# Substitutions in a nanobody against a TetR-type protein

A lysine stands out on the helical surface of the target, a bacterial HTH TetR-type domain-containing protein, where it meets aspartates of the starting nanobody. Every structure and binding effect here is a model's prediction, and none is measured.

Target: MPRAFTEAKRSEIKEKIMETALELFHDKGVKSLSIGELTKRVGIAQGSFYNFWKDKDSLIIELITYRWLQKLDNIEKEFCNSLEDPAGFLSDIIYSYSMDIMIKIKTQPIYKEAFKIFREKGRDKVNKIENFYAEFLSKLINYWKENSAVKTVNKQGLVNLFTGSFILCSNYGYFDEEYFDEILRIYVDSAVNKYIEAAI

Starting binder: EVQLVESGGGLVQPGGSLRLSCAASDYKFRYSARGWYRQAPGKGREFVAAILPDGDTIYADSVKGRFTISRDNSKNTVYLQMNSLRAEDTAVYYCAAGPLNSPKSAYWGQGTQVTVSS

Folding the sequences together gives this model.
Amino acid sequence: MPRAFTEAKRSEIKEKIMETALELFHDKGVKSLSIGELTKRVGIAQGSFYNFWKDKDSLIIELITYRWLQKLDNIEKEFCNSLEDPAGFLSDIIYSYSMDIMIKIKTQPIYKEAFKIFREKGRDKVNKIENFYAEFLSKLINYWKENSAVKTVNKQGLVNLFTGSFILCSNYGYFDEEYFDEILRIYVDSAVNKYIEAAI
Amino acid sequence: EVQLVESGGGLVQPGGSLRLSCAASDYKFRYSARGWYRQAPGKGREFVAAILPDGDTIYADSVKGRFTISRDNSKNTVYLQMNSLRAEDTAVYYCAAGPLNSPKSAYWGQGTQVTVSS
Repeated sequence: MPRAFTEAKRSEIKEKIMETALELFHDKGVKSLSIGELTKRVGIAQGSFYNFWKDKDSLIIELITYRWLQKLDNIEKEFCNSLEDPAGFLSDIIYSYSMDIMIKIKTQPIYKEAFKIFREKGRDKVNKIENFYAEFLSKLINYWKENSAVKTVNKQGLVNLFTGSFILCSNYGYFDEEYFDEILRIYVDSAVNKYIEAAI
Repeated sequence: EVQLVESGGGLVQPGGSLRLSCAASDYKFRYSARGWYRQAPGKGREFVAAILPDGDTIYADSVKGRFTISRDNSKNTVYLQMNSLRAEDTAVYYCAAGPLNSPKSAYWGQGTQVTVSS
């Protein structure tokens, strides 16, 4: 379909739709979110939604990843603090991220719905999240190599570690609450140390 | 070593306001969840409010509409604006950082006393 907008205008409209959808989730919950109501609030035709997303599920997944990318951008500002202990730095990030996901699943309807979508829609939706992990990891690994902080890094192993941590946290209810954070910490620490060889 | 320092507590009349601050020294707390808990005499610590790295906020039902949590990452500091204070808000207020859903693994400040009394 030909584009109706410039790239700058298109990006502005997409962001406005996403911000409006986040507001509606607070007011009405995820199940009552209507594409028609959303586009009316933004001031665009209902068909214009499909210029950005295939369906409502795709919007929900992108809302979650948008919020998550904001966290990754903030972490990038702290890369200089990773050089003394690359494995420890990354391990803390993955653990902290994973524990935050559990809080969001418990407290925010959009996160509950997003993880239901992941369980039902399978690998295709997981691949999109893996691309975001991979981009972040490329930046961090390049930073480590430019500063001679590591000998070798198995990037693909680390991508799968992010995915594994995500799966554990989305299924935390299968675990004894007293032991879950310890199990997660052991998993993350062990896997990071397997996939990162520090320069020492 | 001390990593979280609360300030801003004090004595205030019912209906009054206070603003608590929690300064953090470690860079990791800029990308961690941050929060406030409180402990009244003879009671366990109870959750008050949290702010996640992406700005999402969570409040205990008892404080919704009266308390507002915010953060300033440039100062690595979290604030709790407490309005319409009641006698039952009297407690030592502790700031926390890290995995707030696992209090044993989280980092804690020393606490600041808030007393609501006429």

Numbering is sequential along each chain. That lysine is target K104, which pairs with D54 and D56 in the binder's CDR2. CDR1 rests near target E78 and F89, and CDR3 near target M99 and D181. Each variant is built on the running best, initially the starting binder.

1. In comparison to the running best, the binder carrying R30S/D56S shows a large predicted loss of affinity. Binder R30 pairs with target E78, and binder D56 with target R67 and K104. Serine cannot form these salt bridges, which may explain why the model finds no reliable placement.

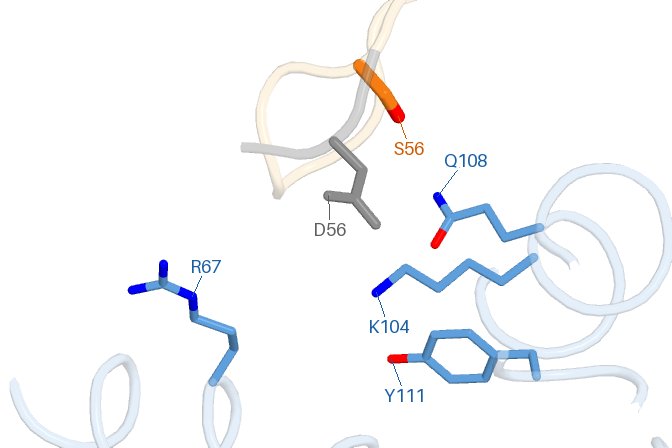
D56S near target R67, K104 and Q108, with the old side chain gray, the new one orange and target residues blue. Here and below, any dashes link polar atoms that lie close in one sampled model; only those that persist from model to model count as bonds in the text.

2. Given N101R/S105I in CDR3, the variant is expected to fall far short of the running best. Arginine trades a hydrogen bond to the target M99 backbone for a salt bridge with target D181, but approaches the like-charged target K106. Isoleucine gives up serine's hydrogen bond to target D181.

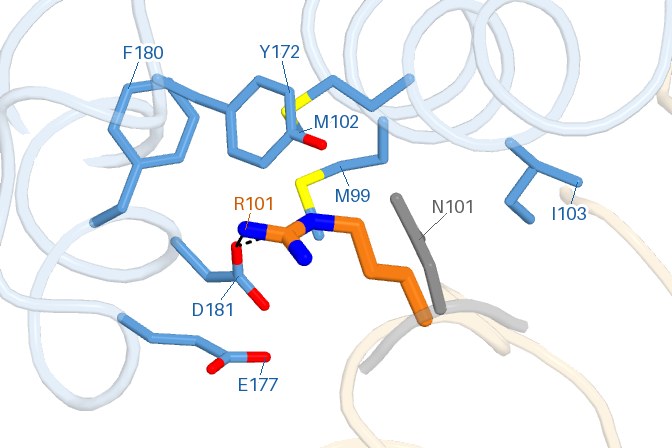
N101R beside target M99, I103 and D181.

3. N101G/S102N likely makes a much looser binder. Glycine loses asparagine's hydrogen bond to the target M99 backbone and only grazes target I103. Binder N102 still lies against target D181, but without serine's hydrogen bond.

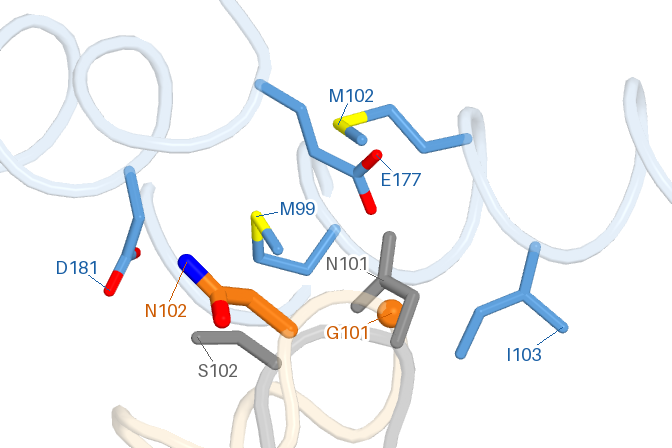
N101G/S102N near target M99, I103 and D181.

4. With P99L/S105M, predicted binding is sharply down. Binder P99 rests on target Y95 and M99, and binder S105 hydrogen-bonds to target D181. The variant has no dependable pose, perhaps because CDR3 loses both proline's rigidity and a polar contact.

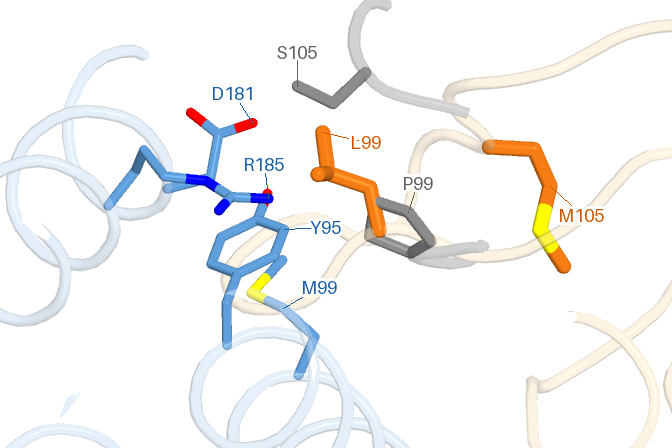
P99L/S105M laid onto the earlier pose, near target Y95, M99 and D181.

5. Following Y27L/N101W, the binder is predicted to hold the target far less tightly. Leucine replaces a CDR1 ring lying against target N81 and F89, while tryptophan adds bulk near target M99 and I103. The resulting complex is too uncertain to show which matters.

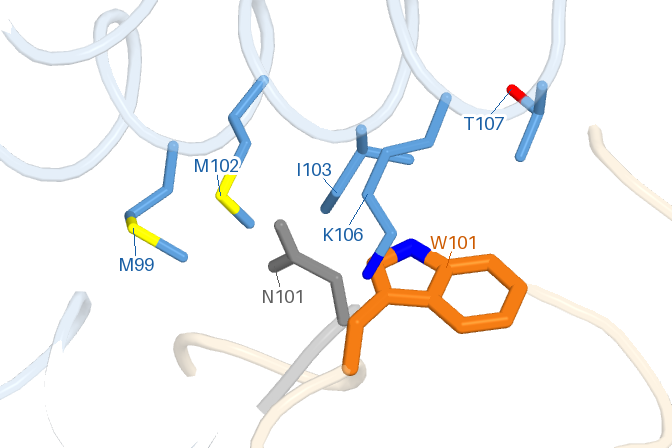
N101W near target M99, M102 and I103.

6. According to the structural model, L52D/P53Q in CDR2 greatly decreases binding. Aspartate gains a salt bridge with target K104 but gives up leucine's packing against target I103 and K104. Glutamine merely brushes target K71 and D100, where proline sits closely. The new charge pair apparently cannot make up for the poorer fit.

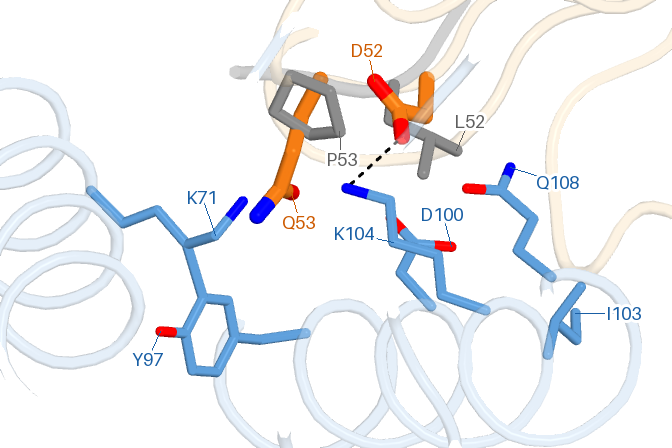
L52D/P53Q among target K71, D100, I103 and K104.

7. The binder carrying P53A/S105R shows a predicted gain in affinity and becomes the running best. Alanine nestles against target S96 and Y97 and makes a backbone hydrogen bond to target D100, plausibly using the amide hydrogen that proline lacks. Arginine upgrades the hydrogen bond with target D181 to a salt bridge. CDR1 also shifts: Y31 gains a hydrogen bond to target E78, while Y27 and R30 lose their contacts.

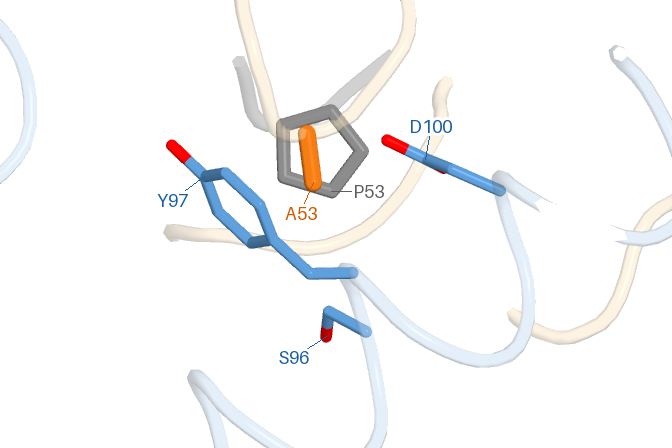
P53A by target S96, Y97 and D100, with the old binder laid onto the new pose.

8. Given S32L/S102Y, the variant is expected to roughly equal the running best, which stays in place. Binder position 32 only skims target S96 with either side chain. Tyrosine spreads over target M99, E177, F180 and D181, where serine now has no stable contact, yet the added packing brings no evident benefit.

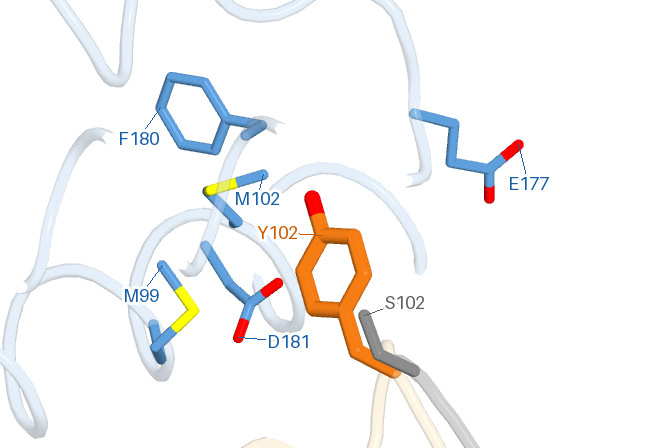
S102Y against target M99, E177, F180 and D181.

9. A53H/D56K likely leaves the binder far looser, and no convincing pose emerges. Histidine may crowd alanine's niche by target S96 and Y97. Lysine puts a positive charge where aspartate pairs with target R67, K71 and K104, so repulsion is plausible.

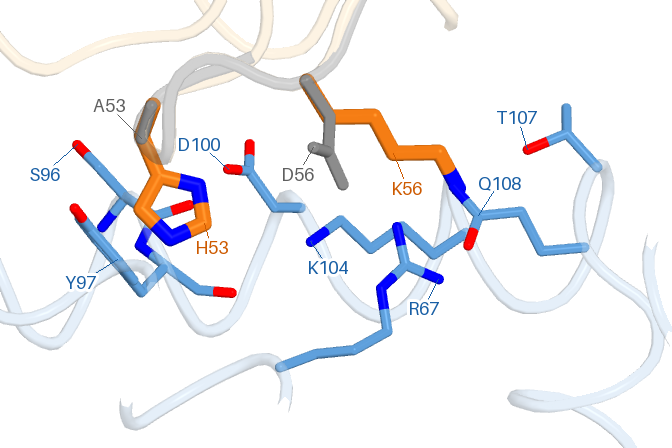
A53H/D56K laid onto the earlier pose, near target R67, S96, Y97 and K104.

10. With I58L/S102N, predicted binding is up, and this becomes the running best. Leucine settles against target Q108, whereas isoleucine only grazes target I103 and T107. Asparagine hydrogen-bonds to target D181 and the target E178 backbone. It makes neither bond in variant 3, so its effect seems to depend on the surrounding design.

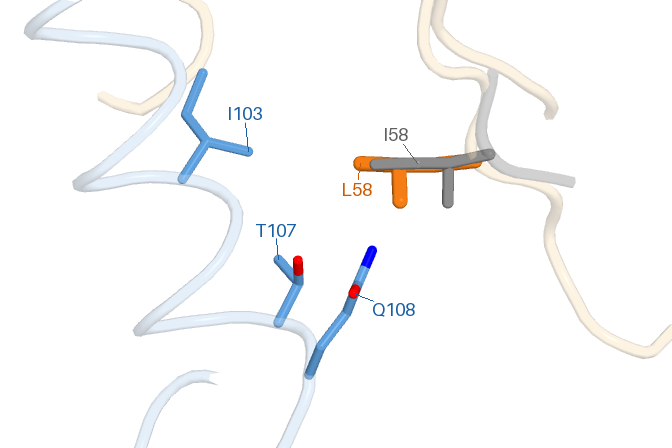
I58L near target I103, T107 and Q108.

11. Following A33K/K104H, the binder is expected to bind much less tightly. Lysine reaches from CDR1 to target I103, which binder L52 no longer touches. In CDR3, histidine loses the salt bridge from the binder's own K104 to target E178, and binder N102 lets go of target D181. Weaker pairing with this acidic patch may contribute.

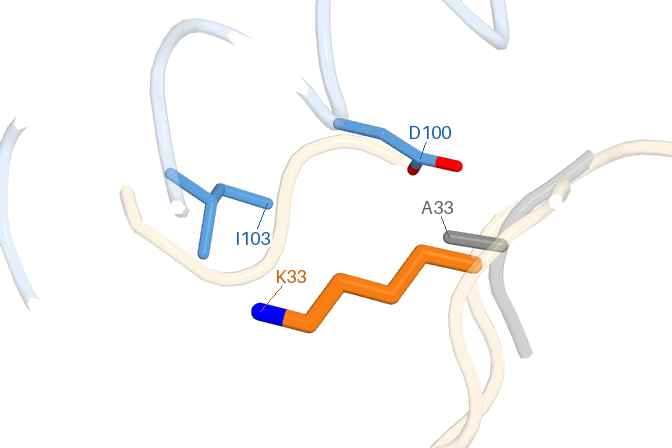
A33K beside target D100 and I103.

12. According to the model, L52Y/N102T strongly decreases binding. Tyrosine adds a hydrogen bond to target Q108 but loses leucine's contact with target I103. The shorter threonine drops asparagine's hydrogen bonds to target E178 and D181, and binder R105 parts from target E182.

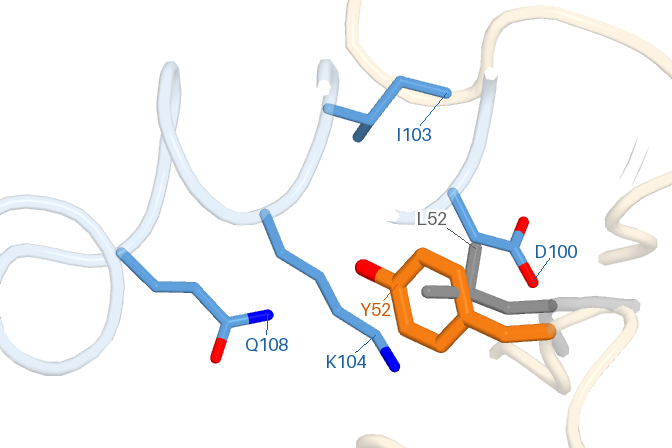
L52Y among target D100, I103, K104 and Q108.

13. The binder carrying D54I/D56F shows a large predicted loss of affinity and cannot be placed with confidence. Both aspartates pair with target K104, and binder D56 also with target K71. Hydrophobic replacements presumably leave these lysines without partners, even though they remove the charge of binder D54 from beside target D100.

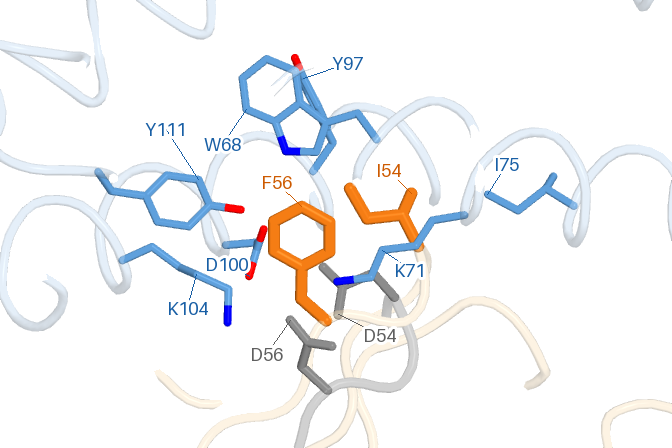
D54I/D56F near target K71, Y97, D100 and K104.

14. Given R30S/L58T, the variant is expected to fall short of the running best. Binder R30 hydrogen-bonds to target N81, and binder L58 leans on target Q108. Neither shorter replacement keeps a lasting contact, and binder Y31 loses its hydrogen bond to target E78.

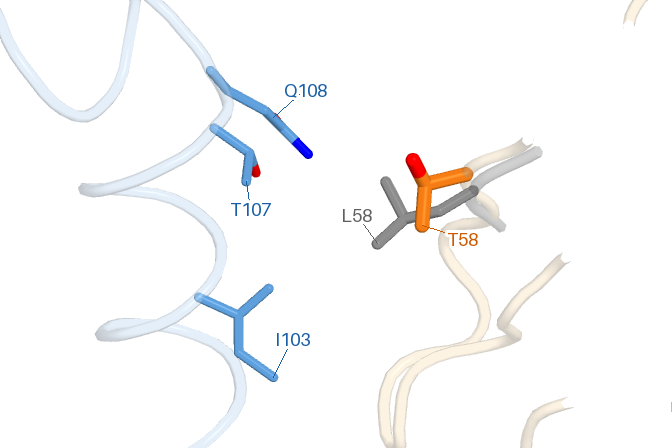
L58T near target I103, T107 and Q108.

15. A53P/L58I, which restores two starting residues, likely makes a much looser binder. Proline still fits against target S96 and Y97, but the backbone hydrogen bonds from binder positions 53 and 54 to target D100 give way, with a new one from position 53 to target Y97. Isoleucine loses touch with target Q108. At least one of the two reversions therefore seems costly.

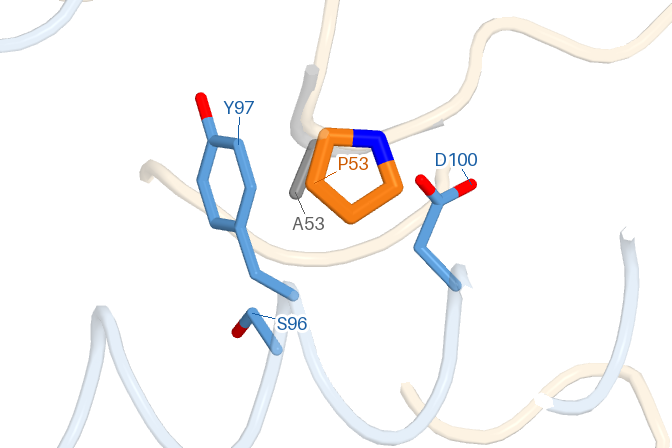
A53P against target S96, Y97 and D100.

16. With Y31V/D54Y, predicted binding is down. Valine touches target D92 but loses the ring's packing against target E78, F89 and I93, along with its hydrogen bond to E78. The new tyrosine covers target K71, I75, S96 and Y97, but forfeits the salt bridge with target K104 and appears to displace binder A53.

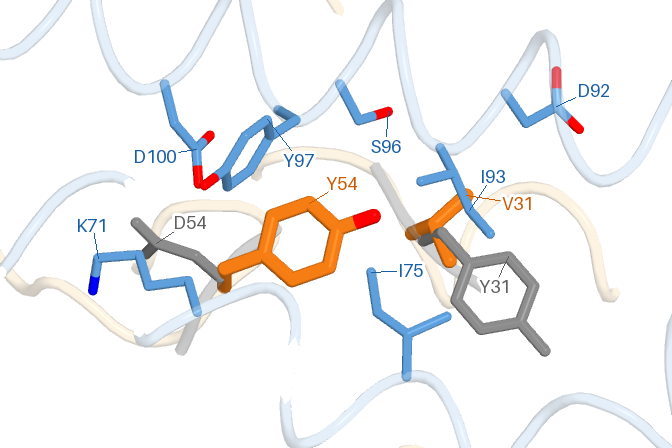
Y31V/D54Y near target K71, D92, I93, S96 and Y97.

17. Following D56W/N101R, the binder is predicted to bind far less tightly. Tryptophan lies against target K104, Q108 and Y111 but cannot replace aspartate's salt bridges. Arginine again pairs with target D181, while binder A53 leaves target S96 and Y97. The new contacts may come at the expense of CDR2's fit.

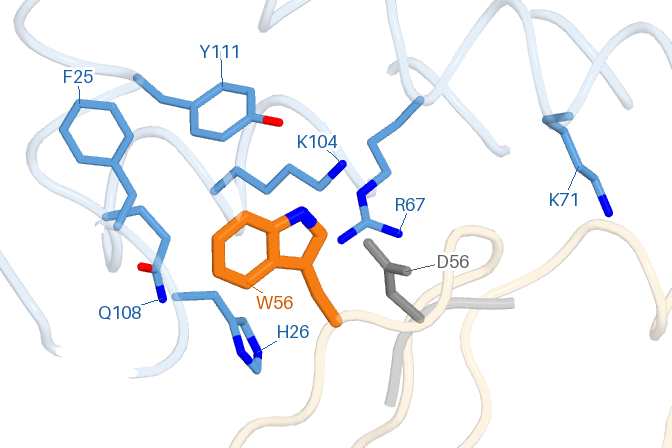
D56W among target K71, K104, Q108 and Y111.

18. According to the model, F29L/N101S leaves binding about unchanged, and the running best stays. Binder position 29 has no regular target contact with either residue. Serine only brushes target M102, against which asparagine packs, suggesting that this contact contributes little.

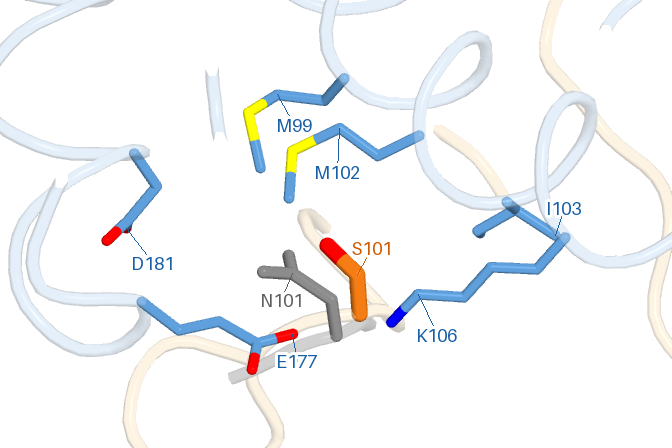
N101S near target M99, M102 and I103.

The best design overall is variant 10, which carries P53A/I58L/S102N/S105R. It has a confidently modelled interface and is predicted to bind better than the starting nanobody.

Final binder: EVQLVESGGGLVQPGGSLRLSCAASDYKFRYSARGWYRQAPGKGREFVAAILADGDTLYADSVKGRFTISRDNSKNTVYLQMNSLRAEDTAVYYCAAGPLNNPKRAYWGQGTQVTVSS

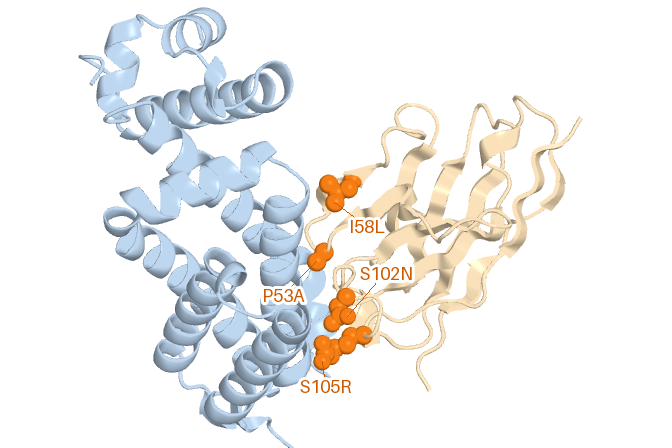
The final complex, with the target pale blue, the binder pale orange and the side chains that differ from the start as orange spheres.

The predictions favor a binder that matches two oppositely charged patches, although substitutions come in pairs and each position's role is inferred. Facing target K71 and K104, they favor aspartates at binder positions 54 and 56. Facing target E178, D181 and E182, they favor lysine at binder 104, arginine at 105 and a hydrogen-bonding asparagine at 102.

Around these charges, the predictions favor close fit: leucine at binder 52 against target I103, a small alanine at 53 with its backbone free to bond to target D100, and leucine at 58 against target Q108. In CDR1, they favor tyrosine at 31 over target F89 and I93, with arginine at 30 reaching target N81. Binder positions 29 and 32 appear tolerant, and 101 accepts serine.

The changes to avoid are removing or reversing the charge at binder 56, putting bulky side chains at 53 or 101, and trading established polar contacts for extra packing. Each accompanies predicted losses.